Client: The target is a cupin domain-containing protein from Pseudomonadota.

Target sequence: MLCDGAHSAWHQIKSDEVWHFYAGEPLNVHVIDEAGSLITHRLGNALVHPEAVFQAVVPAGRWFAAECADPATFALVGCTVAPGFEFSEFELANVAALKAQHPQHSVVIERLGPAAQPV

Starting nanobody, numbered sequentially: QVQLVESGGGLVQAGGSLRLSCAVSGRTSSVYFTGWFRQAPGKEREFVATILLSYGATLYADSVKGRFTISRDTAKNMVFLQMNSLKIEDTALYYCAVITSGTGPSYESAEKYQYWGQGTQVTVSS

Here is the predicted structure of the unmutated complex.
């Protein structure tokens, strides 16, 4: 569950991850694809919100992050990992490196990055 | 800023059990891993276990696999180390530590951890 301005920081795994919307207001799942384009899935109640989807797939190996579309709201979501999550598959982003690879997305990378390394 | 306080150390007989706790406070939303390291007198600090808080995935040093279990209580911002079948060689000062920024894989390496507690002593007697 994501709430109260919390976010899922930029990371990748070596399995597909499916996000499922259950309740609340929309959540944006941001994905950097193989071409370096930013794809944003608006996870939410598609019966109420235009462009929302109940499920979104993040393919294996993609960098992704998530945040509530409105930081004053909450979203109850779940994730499934296929074929399954293993510890060695997880990598938390280094913000400086990710920005260097995708400078056109620097604002969203910085906003949803892990805490900066001490200088 | 993140602060860490360990507790639960003490004296225990070989074969016994202890449960260590790590209370994490401050900017807890920036904490991605919480791990345990230990240091015996005259030895280098060694990795014990770590947990990825978001997915719950765990990694253990070979020397503790099957005897120690790391777990979390996300609502209370606490991480625990259940230590069973304790051996004399488990005697050490046990530290919890957290990763708050990305530096690549190798989450068993102490240099990946940005904030450290003061440690809690575990002494295993025969």
């Amino acid at each position: 569950m994501l709430c109260d301005g919390a976010h899922s920081a930029w990371h990748q795994i070596k399995s597909d991850e499916v996000w499922h919307f259950y309740a609340g207001e929309p959540l944006n799942v941001h994905v950097i694809d193989e071409a370096g384009s930013l794809i944003t899935h608006r996870l939410g109640n598609a019966l109420v919100h235009p462009e929302a989807v109940f499920q979104a797939v993040v393919p294996a190996g993609r960098w992704f992050a998530a945040e509530c579309a409105d930081p004053a709201t909450f979203a109850l979501v779940g994730c499934t990992v296929a074929p399954g999550f293993e510890f060695s598959e997880f990598e938390l982003a280094n913000v400086a490196a990710l920005k260097a690879q995708h400078p056109q997305h620097s604002v969203v990378i910085e906003r949803l990055g892990p805490a900066a390394q001490p200088v | 800023q993140v602060q860490l306080v360990e507790s639960g150390g003490g004296l225990v007989q070989a074969g016994g059990s202890l449960r260590l706790s790590c209370a994490v406070s401050g900017r807890t939303s920036s904490v991605y891993f919480t791990g345990w390291f230990r240091q015996a007198p005259g030895k280098e600090r060694e990795f014990v276990a770590t947990i990825l808080l978001s997915y719950g995935a765990t990694l253990y040093a070979d020397s503790v696999k099957g005897r120690f279990t790391i777990s979390r209580d996300t609502a209370k911002n606490m991480v625990f180390l259940q230590m069973n079948s304790l051996k004399i060689e488990d005697t050490a000062l046990y530290y919890c530590a957290v990763i708050t920024s990305g530096t690549g894989p190798s989450y068993e390496s102490a240099e990946k951890y940005q904030y450290w507690g003061q440690g809690t002593q575990v002494t295993v007697s025969s």

Consultant: Every structure here is predicted and every outcome rests on a computed interface score, with nothing measured.

Client: What do T100K and G102L, in the binder's CDR3, do together?

Consultant: The starting design has no reliable placement on the target, so the old contacts are unknown. The mutant is predicted to bind worse. It cannot be placed either, which leaves the drop unexplained.

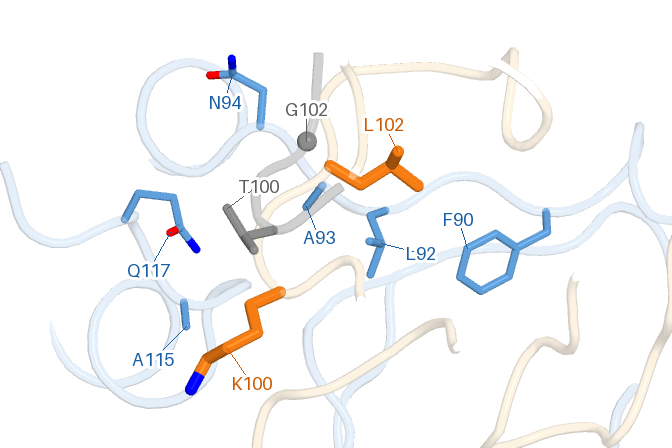
T100K and G102L with target F90, L92, N94 and Q117; old side chains are gray, new ones orange and target residues blue. Only one of the repeated predictions is pictured each time, with dashes for its possible hydrogen bonds; the text follows the consensus of the predictions, so the two can differ.

Client: And A57L in CDR2 with T103A in CDR3?

Consultant: Again there are no old contacts to read. Predicted affinity is about the same and the pose remains uncertain, so the starting design stays the incumbent, our best so far.

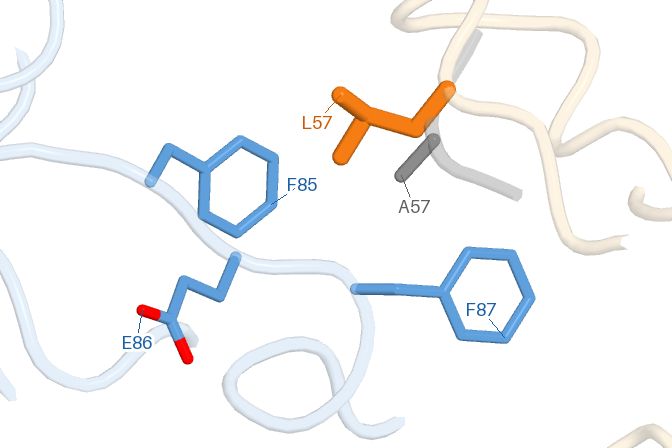
A57L with target F85, E86 and F87.

Client: What about I99V in CDR3?

Consultant: I99 has no assignable partners. The modelled interface improves, and this mutant becomes the incumbent. A pose now emerges in which V99 grazes target L92. Trimming a methyl group may help the loop settle, though so light a contact explains little.

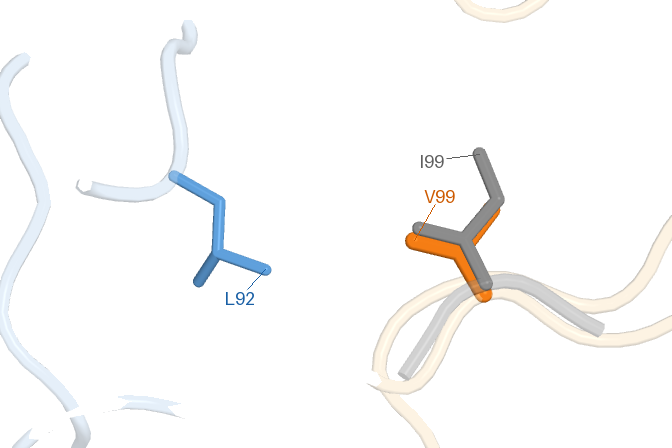
I99V with target L92.

Client: On that background, what about Y32M in CDR1 with S101T in CDR3?

Consultant: Y32 rests against target A9, L92 and P114, while S101 touches and hydrogen-bonds to target Q117. The mutant is a far poorer predicted binder, with no dependable pose. Losing the ring or crowding the hydrogen bond could be responsible.

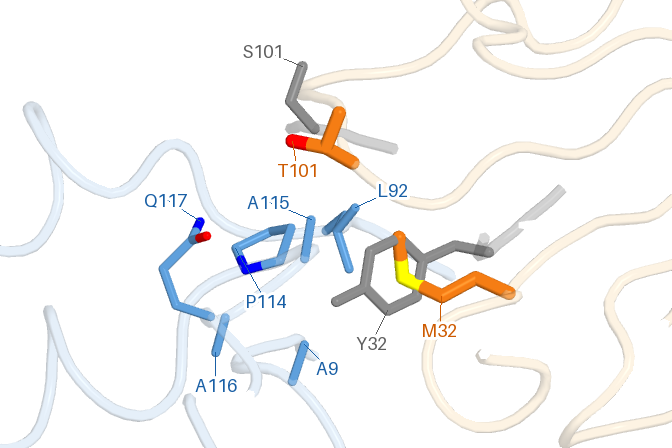
Y32M and S101T with target A9, L92, P114 and Q117.

Client: How does A57W fare?

Consultant: A57 sits against target F85. Predicted affinity is lower, and the placement becomes uncertain. Tryptophan may be too bulky for a spot that accommodates a methyl group.

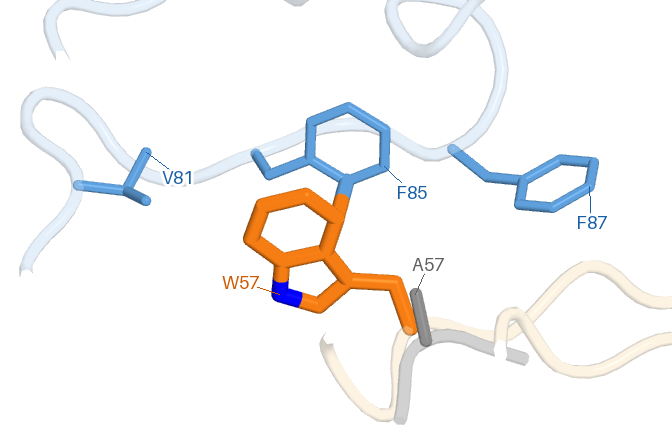
A57W with target V81, F85 and F87.

Client: And Y107S in CDR3?

Consultant: Y107 leans on target F87 and hydrogen-bonds to the backbone of target L92. This mutant is inferior by the score. Its contacts are unresolved, but serine is probably too short to reach either partner.

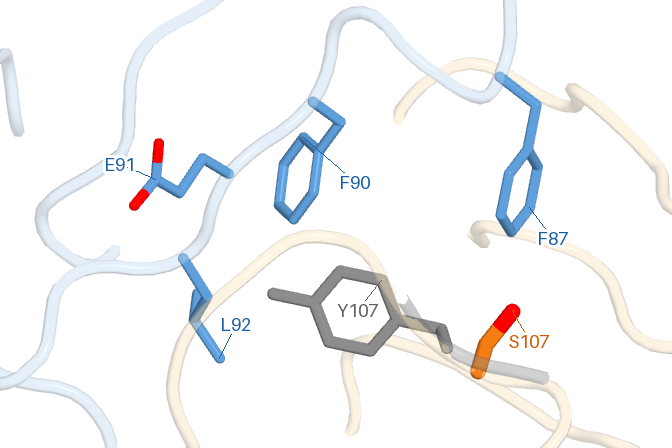
Y107S with target F87, F90, E91 and L92.

Client: What happens with L52Y in CDR2 plus T103I?

Consultant: L52 nestles against target F85 and F90; T103 only brushes target N94 and Q117. The modelled interface deteriorates sharply, leaving no clear pose. Tyrosine may crowd the phenylalanines, but the two changes cannot be separated.

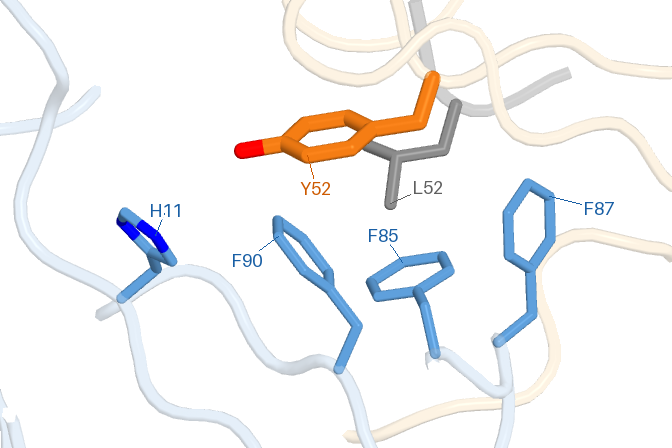
L52Y with target H11, F85, F87 and F90.

Client: And L52E alone?

Consultant: It replaces the same leucine beside target F85 and F90. Predicted affinity is far lower, with no trustworthy placement. Burying a carboxylate against nonpolar rings would likely strip away its water without offering a polar partner.

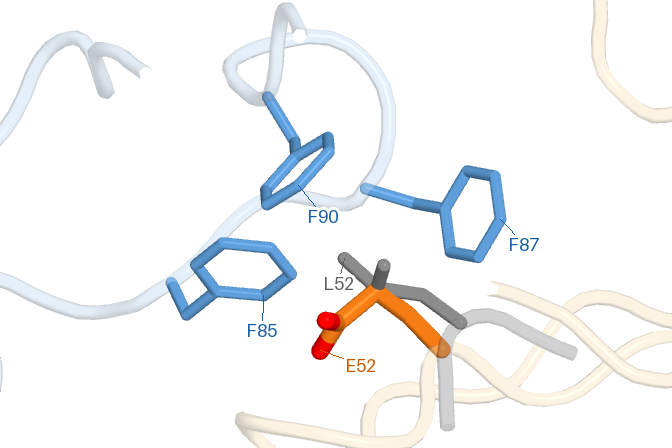
L52E with target F85, F87 and F90.

Client: What does G102T do?

Consultant: G102 hydrogen-bonds through its backbone to target N94. The mutant is predicted to bind much worse, and its pose is unsettled. Glycine permits tight turns and close approaches that a branched threonine may prevent.

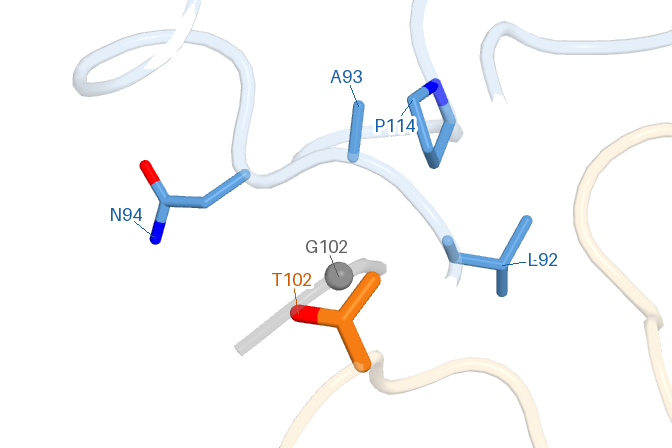
G102T with target L92, A93, N94 and P114.

Client: How about A57M with G102L?

Consultant: A57 contacts target F85, and G102 makes that bond to target N94. The pair is far inferior by the score and has no reliable pose. This fits a need for glycine at 102, although methionine may contribute.

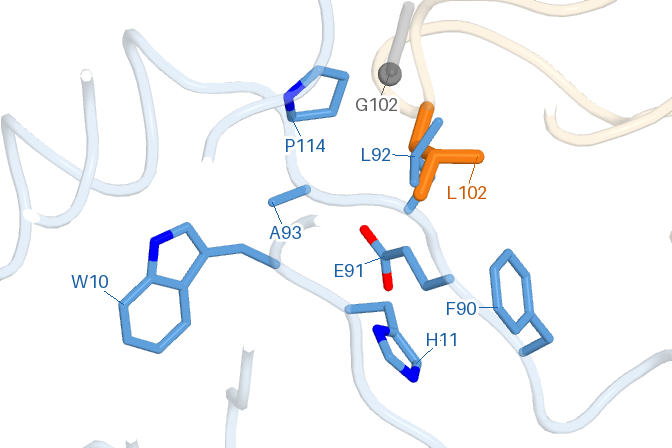
G102L laid onto the incumbent's pose, with target H11, F90, E91, L92 and A93.

Client: And T103I with Q114N, both in CDR3?

Consultant: T103 lightly touches target N94 and Q117, and binder Q114 lies against that same Q117. The result is a poorer predicted binder. With no firm placement, the contacts cannot say which change matters.

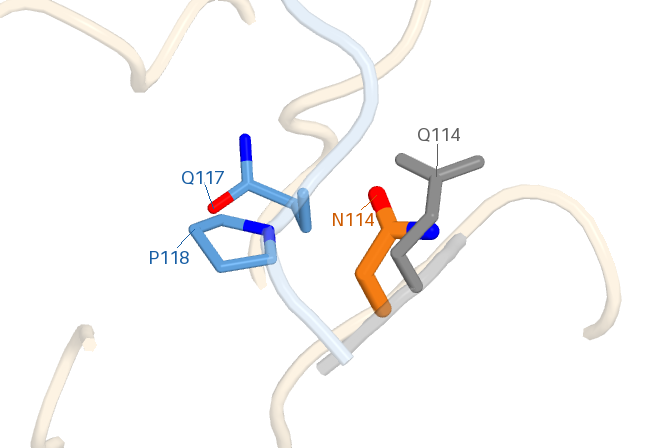
Q114N with target Q117 and P118.

Client: What about Y107F?

Consultant: The tyrosine meets target F87 and bonds to the target's L92 backbone. Predicted affinity is lower, and the pose becomes doubtful. Phenylalanine lacks only the hydroxyl, suggesting that this group helps hold the loop.

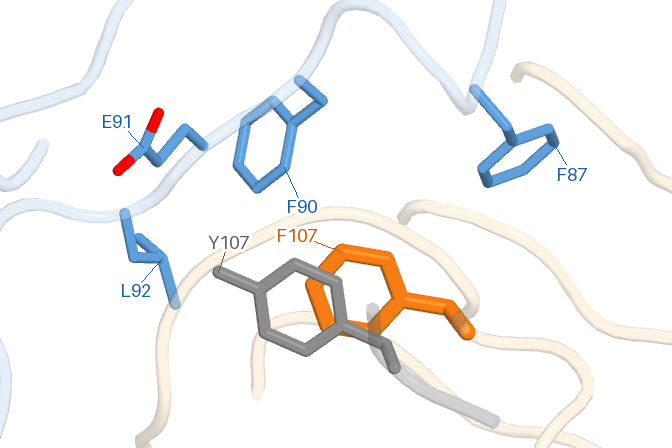
Y107F with target F87, F90, E91 and L92.

Client: What follows from P105T with Q114D in CDR3?

Consultant: P105 rests on target E91, and Q114 on target Q117. Predicted affinity is essentially unchanged, so the incumbent stays. T105 still meets E91, while D114 has no lasting partner. Binder T103 now presses on target A93 and N94, and G104 gains a backbone bond with target L92, but the G102 and Y107 hydrogen bonds go. These gains and losses may cancel.

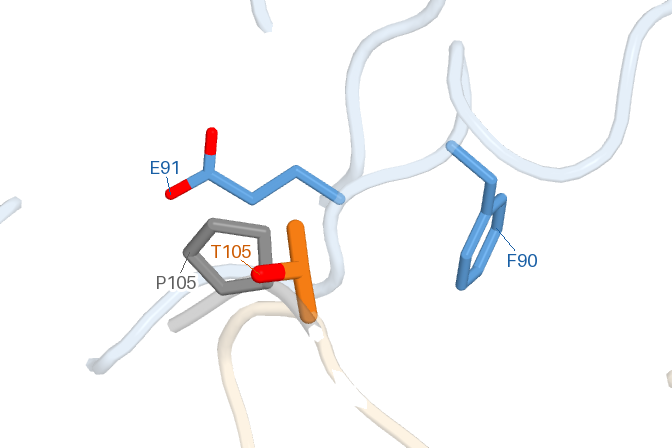
P105T with target F90 and E91.

Client: And Y107W?

Consultant: The incumbent's tyrosine still engages target F87 and the L92 backbone. This mutant is predicted to bind worse and cannot be placed reliably. Since serine and phenylalanine also fall short, the site seems to favor tyrosine's particular combination of ring and hydroxyl.

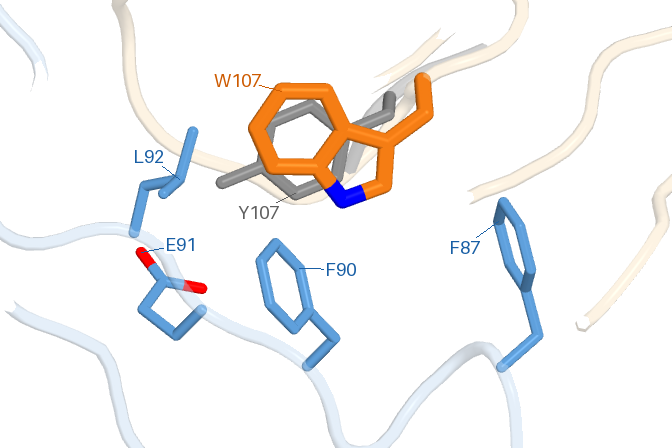
Y107W with target F87, F90, E91 and L92.

Client: How does L52F compare?

Consultant: L52 lies against target F85 and F90. With phenylalanine, the modelled interface deteriorates greatly and no convincing pose remains. Taken with tyrosine and glutamate, this suggests that leucine's shape matters as well as its nonpolar character.

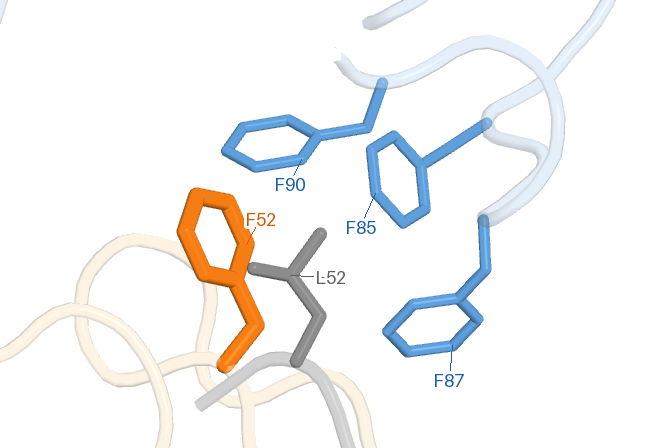
L52F with target F85, F87 and F90.

Client: What about F33V in CDR1?

Consultant: F33 contacts target F87 and F90. The mutant is a better predicted binder and becomes the incumbent, keeping I99V. V33 retains the F87 contact, while binder L52 gains F87 and Y107 gains F90. A smaller side chain probably lets these neighbors close in on the target's rings.

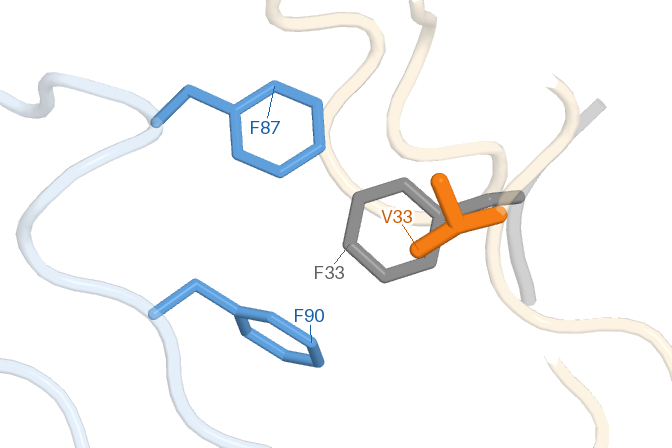
F33V with target F87 and F90.

Client: And Y32D with P105G?

Consultant: Y32 touches target A9, L92 and P114, and P105 touches target E91. Predicted affinity is far higher, so both changes join the incumbent. Neither new residue holds a steady target contact, but the pose shifts. Binder S29 meets target A9, S30 forms a backbone-to-backbone bond with target H7, and V31 meets target H11, while Y107 loses its L92 bond. Removing a bulky ring and loosening CDR3 may allow this reseating, though neither change can be credited alone.

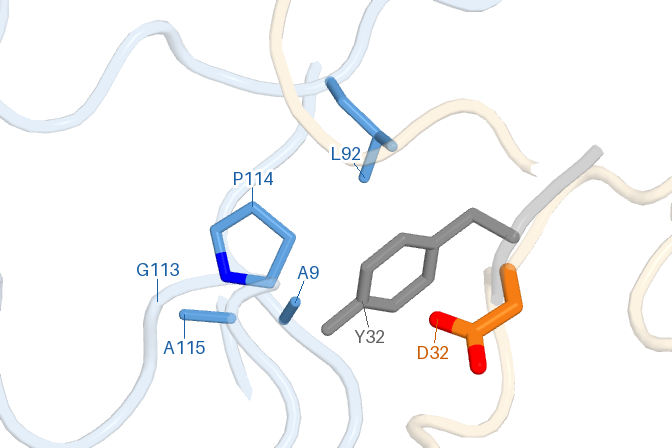
Y32D with target A9, L92 and P114.

Client: What does T58R in CDR2 do?

Consultant: T58 just skims target F87. The mutant is inferior by the score, so the incumbent stands. R58 also skims F87, but the new S29, S30 and V31 contacts disappear. The long, charged side chain may disturb how CDR1 sits from a distance.

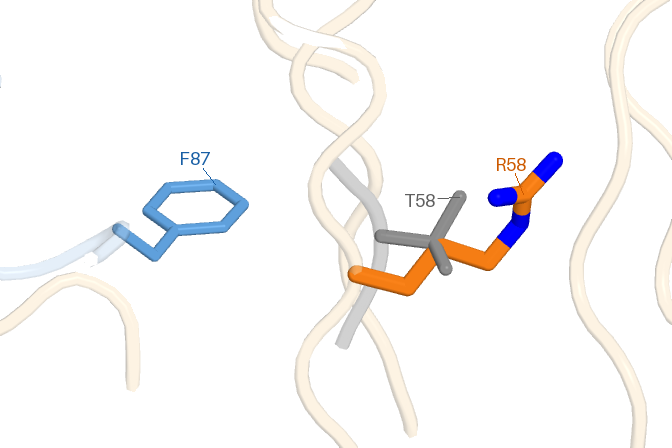
T58R with target F87.

Client: Which design is best overall?

Consultant: The one carrying Y32D, F33V, I99V and P105G. It is predicted to bind far better than the start, with moderate confidence in its modelled interface.

Its sequence: QVQLVESGGGLVQAGGSLRLSCAVSGRTSSVDVTGWFRQAPGKEREFVATILLSYGATLYADSVKGRFTISRDTAKNMVFLQMNSLKIEDTALYYCAVVTSGTGGSYESAEKYQYWGQGTQVTVSS

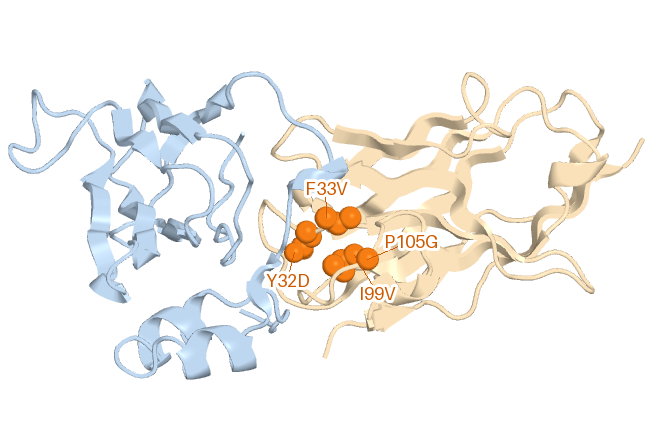
The whole final complex, with the target pale blue, the binder pale orange and side chains that differ from the start as orange spheres.

Client: So what does this target want from a binder?

Consultant: The predictions favor closely fitted nonpolar side chains around target F85, F87 and F90: a compact valine at binder position 33, leucine at 52 and a small alanine at 57, supported by T50 and L59. They favor tyrosine at 107, which touches F87 and F90 and now bonds to the F90 backbone. Binder Y55, never varied, also covers this patch and hydrogen-bonds to target H11 and E17.

In CDR3, they favor valine at 99 against target L92 and glycine at 102, whose backbone now pairs with target L92 and A93. Target E91 takes hydrogen bonds from the T103 and G104 backbones and a salt bridge from K112. In CDR1, R27 lies along the target's tail, and S29 to V31 engage target H7 to H11 when D32 and G105 are present together.

The predictions argue against aromatic or acidic residues at 52, tryptophan at 57, arginine at 58, a side chain at 102 and replacing Y107. Although the target's patch is aromatic, they favor leaving room for its rings over adding more.